Interviewer: A tyrosine sits midway along a strand of our target, a Leviviricetes coat protein, with a 69-residue minibinder modelled around it.

The target sequence is: MALSDPQSITVNGVASSLPRTGSGPAEGSFTSSDGSLQLTARHQYGRRTRRTIRLTQKKIVPDPLVPATNMPASVSAYLVIDHPPTGFSVAELKYVSDALVAYLAAASGGKVSQLLGGES

The starting binder is: DVVDDMLEAMQEILDESESENDIIIYVAFMTREEFEEVMEKRKGFKIDAGILADGSDDNISVVFFLPRA

Predicted starting complex, target first:
């Protein structure tokens, strides 16, 4: 099933609409009107199936080498789901996805904060 | 080999990543034997891993947090 157009992503309480900006047989991309948020989804098929959702935030920051100027910066969050091509139902895959979401959300997002702080 | 394919895929994503602040979460459905092999073969990778679901030795799901820097 194709992802709906547009996608909606809320960052720090601010919802952004991301209309589709690219499409391929196993790939889609969605970008906010100001270009600051991009969502891509892709699938790779073979001995194993690999599915990737990538959210990229772009912003302009001061250039540390030239203080009076700015430069682009970006950061991405990737979620990859790697599974055998057969043997798992959609429900089984979703069950694990739900567990991951709960794990990351627990303790007010404590695991994500630990990852951002370089904890392992 | 499934394990070699997964390690290669992890490296491809690390090569694609443009920022040391990127967050890369890799979830794999595998056997426990495959998970043990990934952890044994991960030389040079600092991979932190956790088991999300442990239904049987033939059917576990593991989250890998791929390192930046």
């Amino acid at each position: 099933m194709a992802l709906s157009d547009p996608q909606s992503i809320t960052v720090n309480g601010v919802a952004s609409s991301l209309p589709r900006t690219g499409s391929g047989p196993a790939e889609g991309s969605f970008t906010s009107s100001d270009g600051s948020l991009q969502l891509t989804a892709r699938h790779q098929y073979g001995r194993r199936t690999r599915r990737t959702i990538r959210l990229t935030q772009k912003k302009i920051v001061p250039d540390p080498l030239v203080p009076a100027t700015n430069m682009p910066a970006s950061v991405s969050a990737y979620l990859v789901i790697d599974h055998p091509p057969t043997g798992f139902s959609v429900a089984e895959l979703k069950y694990v996805s739900d567990a991951l979401v709960a794990y990351l959300a627990a303790a007010s997002g404590g695991k994500v904060s630990q990852l951002l702080g370089g904890e392992s | 080999d499934v394990v070699d394919d997964m390690l290669e895929a992890m490296q491809e994503i690390l090569d694609e990543s443009e920022s040391e602040n990127d967050i890369i979460i890799y979830v794999a459905f595998m056997t426990r034997e495959e998970f043990e092999e990934v952890m044994e073969k991960r030389k040079g990778f600092k991979i932190d891993a956790g088991i999300l679901a442990d239904g049987s030795d033939d059917n576990i799901s593991v989250v890998f947090f791929l390192p930046r820097a």

How do they meet?

Designer: That tyrosine is target Y78. The binder's first strand pairs with the strand carrying it, while the binder's first helix faces a group of target arginines. Every structure and effect here is a computed prediction, unconfirmed by experiment. Each variant makes substitutions in the incumbent, the best binder so far, and is compared with it.

Interviewer: What do Y26F, L52A and F65H do?

Designer: They are predicted to diminish binding greatly, and no reliable pose emerges. Binder Y26 loses the hydroxyl that can hydrogen-bond to target D82, L52 is shortened beside target L100, and F65 turns polar beside target Y103 and L115. Any of these could contribute.

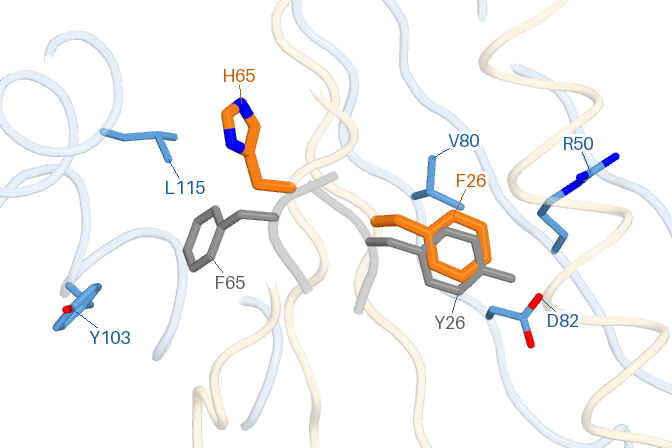
Y26F and F65H near target R50, D82, Y103 and L115, with old side chains gray, new ones orange and target residues blue. Each close-up shows one of several predicted models, with close polar atoms joined by dashes; some don't hold up in repeat predictions, and the text doesn't count them.

Interviewer: And E16Y, D22E and F29Y?

Designer: This variant is predicted to be strongly deleterious, and its placement is uncertain. E16Y removes the charge that pairs with target R42 and R54. F29Y adds a hydroxyl where target F88, L93 and V96 offer mainly nonpolar surroundings, a plausible second penalty.

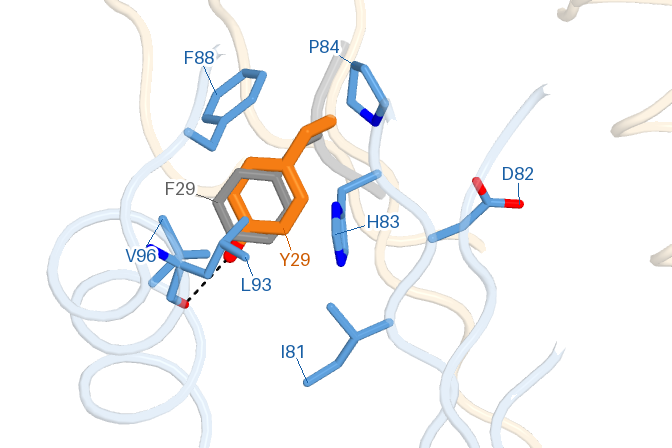
F29Y with target H83, F88, L93 and V96.

Interviewer: What about M6I with I23L?

Designer: The pair is predicted to boost binding and becomes the incumbent. Helix position 6 still rests against target R48. Strand position 23 keeps its backbone hydrogen bonds to target S76 and Y78, but trades contact with target L116 for L115. Either hydrophobic side chain may simply fit better.

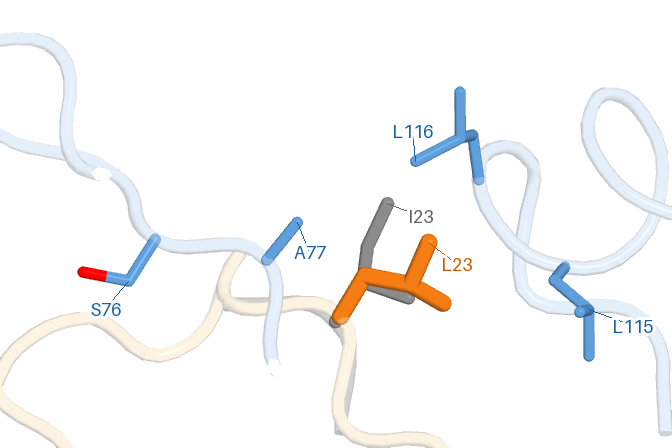
I23L with target S76, A77, L115 and L116.

Interviewer: How do A9P, E12Q and S17A fare?

Designer: They are predicted to diminish binding. Binder A17 gains contact with target Y78, but Q12 loses the salt bridge to target R50, and binder V2 and I13 lose their packing. Proline, lacking a backbone hydrogen-bond donor, may distort the helix.

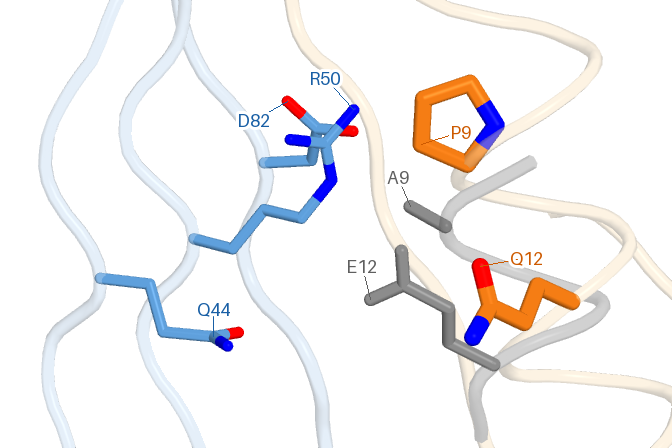
A9P and E12Q with target Q44, R50 and D82.

Interviewer: What follows from A9Q, I24Y and A28P?

Designer: They are predicted to diminish binding sharply, leaving no trustworthy arrangement. Binder I24 lies against target Y78 in the incumbent. A larger ring there, or a proline in the same pairing strand, could disturb the shared sheet.

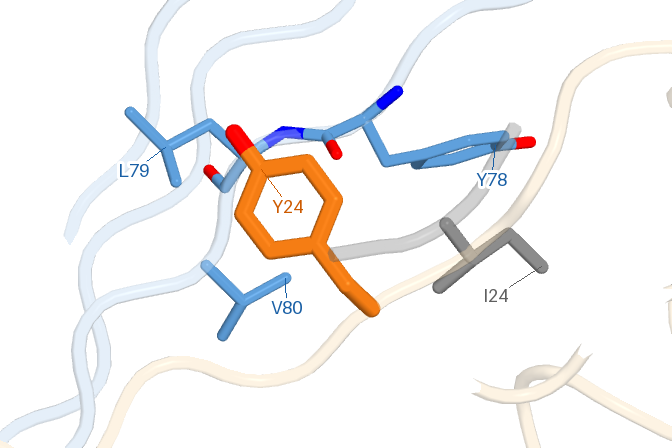
I24Y, laid onto the incumbent's pose, with target Y78, L79 and V80.

Interviewer: And E12Q, V27F and N59H?

Designer: That combination is predicted to be deleterious. Binder F27 reaches target I81, V96, S97 and L100, and H59 meets target F88. However, binder positions 12 and 16 lose salt bridges to target R50 and R54, which may outweigh the added packing.

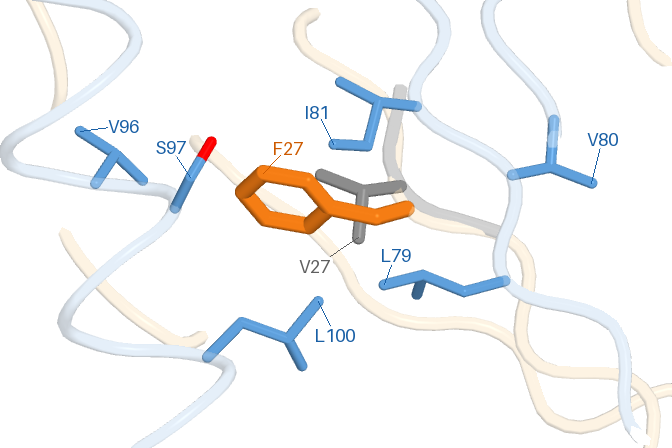
V27F with target I81, V96, S97 and L100.

Interviewer: What happens with I6E, I24L and S61L?

Designer: They are predicted to be highly deleterious, with the binder's position unresolved. Glutamate might seem suited to target R48, but binder I6 may serve by covering that arginine's nonpolar stem. The other substitutions reshape side chains facing target Y78 and V96, so the cause stays open.

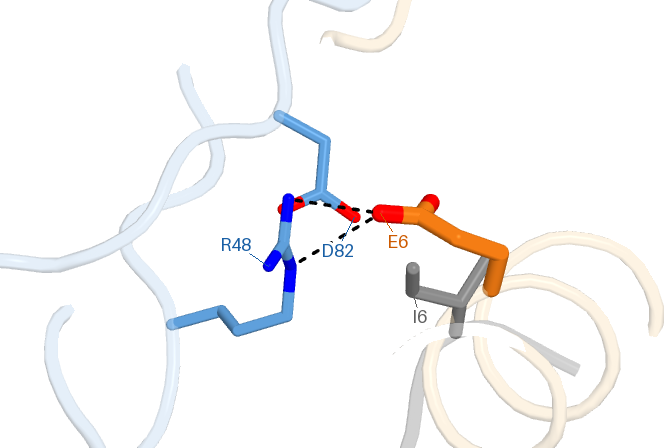
I6E with target R48 and D82.

Interviewer: How about E16W, S19H and D48Y?

Designer: These are predicted to diminish binding greatly, and no dependable complex results. Tryptophan cannot replace the salt bridges from binder E16 to target R42 and R54, although the two loop substitutions may also matter.

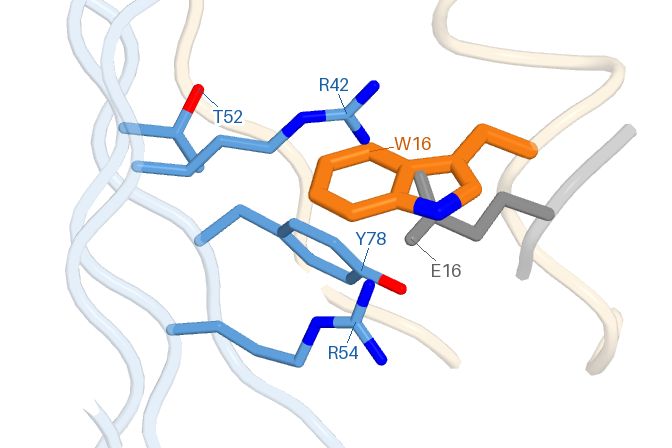
E16W with target R42, T52, R54 and Y78.

Interviewer: What does Y26F do alongside V27A?

Designer: The pair is predicted to be strongly deleterious. Backbone pairing at position 27 survives, but F26 loses the hydrogen bond to target D82 and contact with target R50. The binder's helix also gives up contacts with target Y78 and R54. The missing hydroxyl is one suspect, the smaller alanine another.

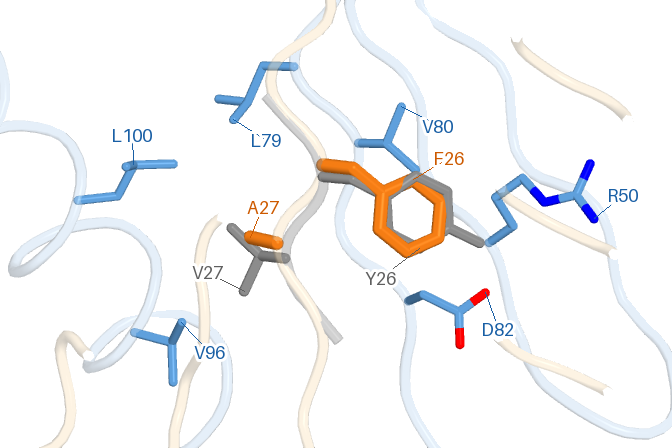
V27A and Y26F with target R50, V80, D82 and L100.

Interviewer: And I6Q with E18L?

Designer: This variant is predicted to diminish binding severely and has no reliable pose. Position 6 again turns polar beside target R48. Loop residue E18 only grazes target R54 and S74, though its charge may suit that arginine-rich surface.

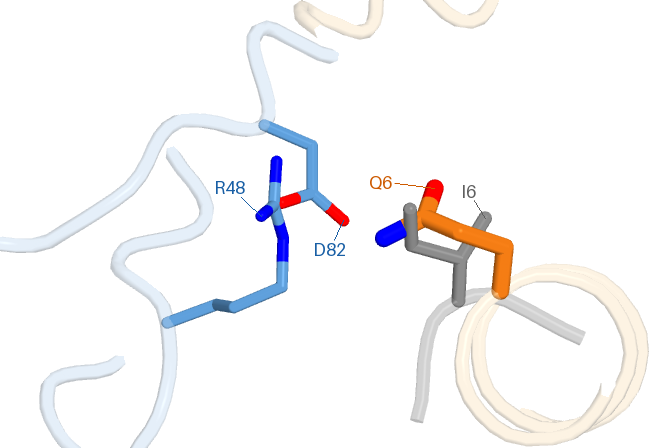
I6Q with target R48 and D82.

Interviewer: What comes of D5V and I25P?

Designer: They are predicted to be highly deleterious, with docking left uncertain. Binder I25 makes backbone hydrogen bonds with target Y78 and V80, a pattern proline cannot complete. D5V also removes the charge that pairs with target R47. Both losses plausibly count.

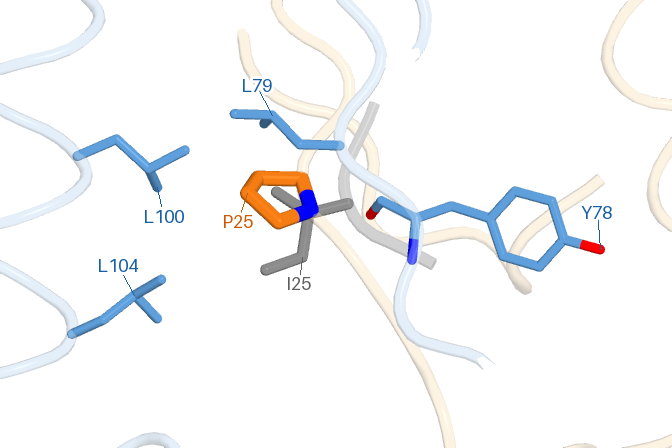
I25P, laid onto the incumbent's pose, with target Y78, L79, L100 and L104.

Interviewer: How do A9G, N59Q and P67R compare?

Designer: They are predicted to be beneficial, and all are carried forward. Binder G9 nearly loses touch with target R50, while the longer Q59 settles against target F88 and R67 brushes target L115. Elsewhere, binder S56 gains a hydrogen bond to target E92, and the helix adds contacts with target R48 and Y78. No single substitution can be credited.

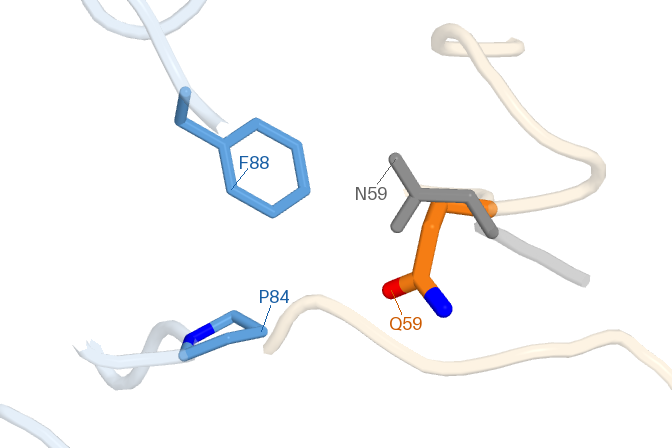
N59Q with target P84 and F88.

Interviewer: What about V27W, S61V and V63Y?

Designer: The set is predicted to diminish binding. Binder W27 adds contacts with target I81, V96 and S97, and Y63 hydrogen-bonds to target Y103. Yet binder E16 leaves target Y78, and S56 loses its bond to target E92. Accommodating the larger rings may shift the binder.

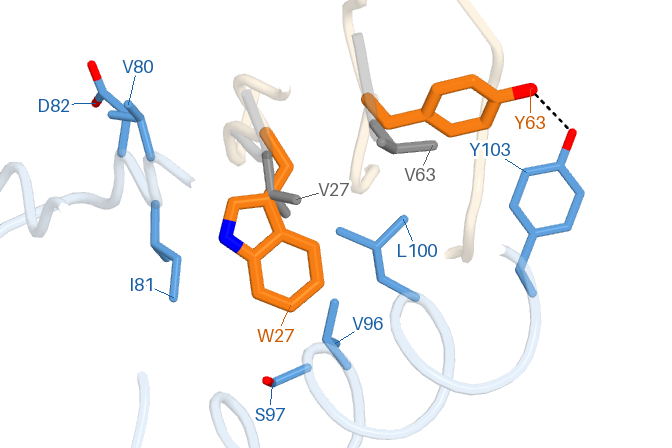
V27W and V63Y with target I81, V96, L100 and Y103.

Interviewer: And I6L, E18Y and D22L?

Designer: These are predicted to be strongly deleterious. Binder L6 adds contact with target D82, but loop position 22 loses its hydrogen bond to the backbone of target S76, and Y18 finds no steady partner. Binder I25 also parts from target L104. The aspartate may anchor the approach to the pairing strand.

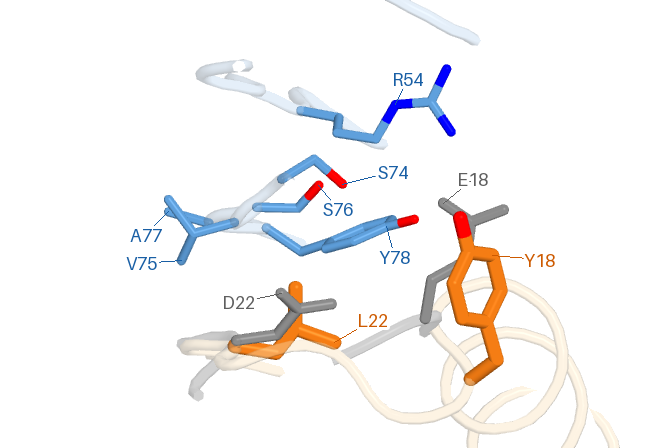
D22L and E18Y with target R54, S74, S76 and Y78.

Interviewer: What do E20S, V27L and L52T bring?

Designer: They are predicted to boost binding, giving a new incumbent. Binder L27 keeps its backbone pairing and extends its reach from target L100 to V96 and S97. Position 20 stays off the target, while T52 gives up contact with target L100 and Y103. Leucine's fit against the target helix is a likely explanation, though it is not isolated.

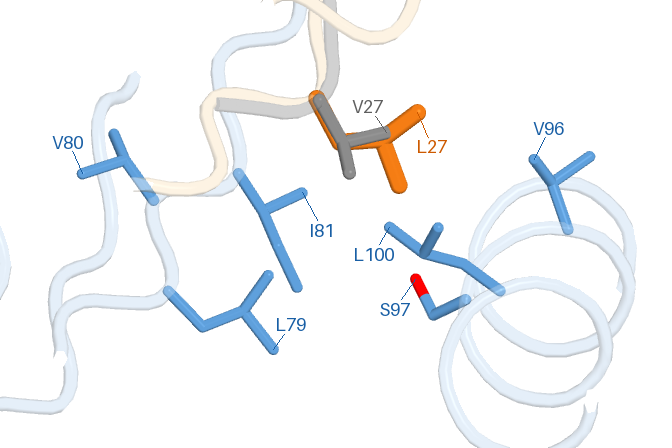
V27L with target V80, V96, S97 and L100.

Interviewer: How about E8Y, I24V and F29M?

Designer: This variant is predicted to be deleterious. Binder Y8 makes no lasting contact, and V24 still meets target Y78. M29 keeps most of phenylalanine's neighbours but loses target I81, so a flexible chain may fill that pocket less well than a ring.

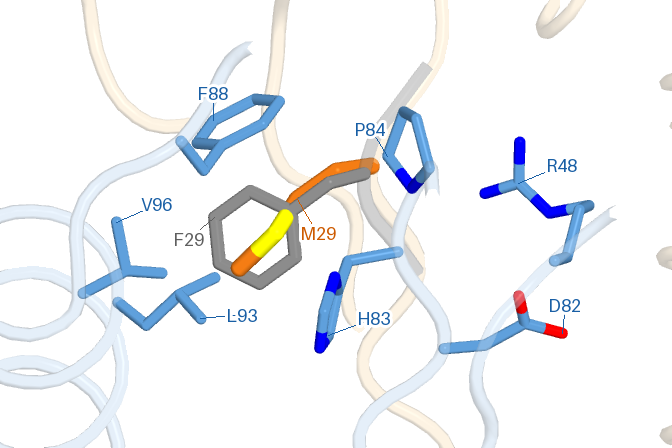
F29M with target H83, F88, L93 and V96.

Interviewer: And I6M, L23I and S61A?

Designer: They are predicted to diminish binding. Binder A61 packs against target V96, but position 23 swings back from target L115 to L116, and binder I25 loses target L100 and L104. Two substitutions undo the earlier favorable pair, which supports that pair without separating its members.

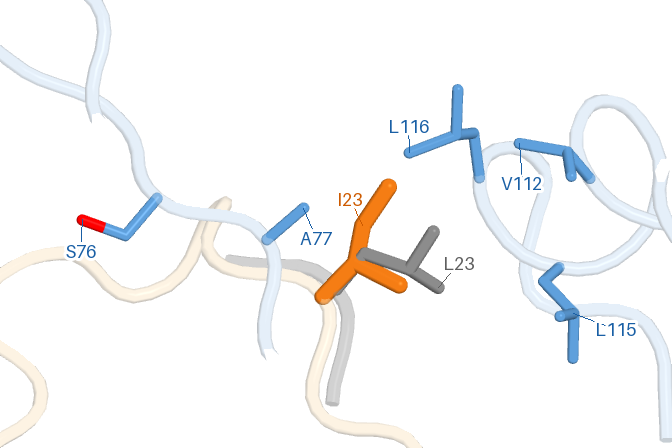
L23I with target A77, V112, L115 and L116.

Interviewer: Which design comes out best overall?

Designer: The one carrying M6I, A9G, E20S, I23L, V27L, L52T, N59Q and P67R. Together they are predicted to boost binding greatly over the start, with a confidently modelled interface.

Its sequence is: DVVDDILEGMQEILDESESSNDLIIYLAFMTREEFEEVMEKRKGFKIDAGITADGSDDQISVVFFLRRA

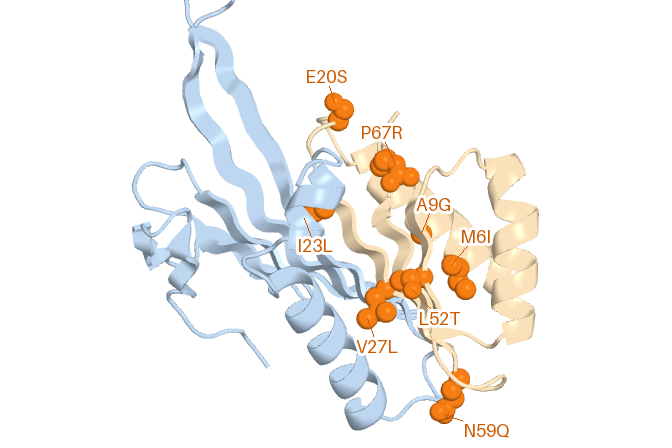
The whole final complex, target pale blue and binder pale orange, with side chains that differ from the start as orange spheres.

Interviewer: So what does this target want from a binder?

Designer: The predictions favor a strand whose positions 23, 25, 27 and 29 pair with the target backbone from S76 to D82. Their side chains are hydrophobic: leucine, isoleucine, leucine and phenylalanine, respectively. Between them, binder I24 covers target Y78 and Y26 hydrogen-bonds to target D82. In the loops, binder D22 holds target S76 and Q59 meets target F88.

On the helix, they favor acids at 5, 12 and 16, facing target R47, R50, and the R42 and R54 pair, plus isoleucine at 6 against target R48.

Because substitutions come in groups, the cautions are inferences: avoid proline in the helix or pairing strand, polar residues at 6, large aromatics at 27, and loss of those acids or the Y26 hydroxyl.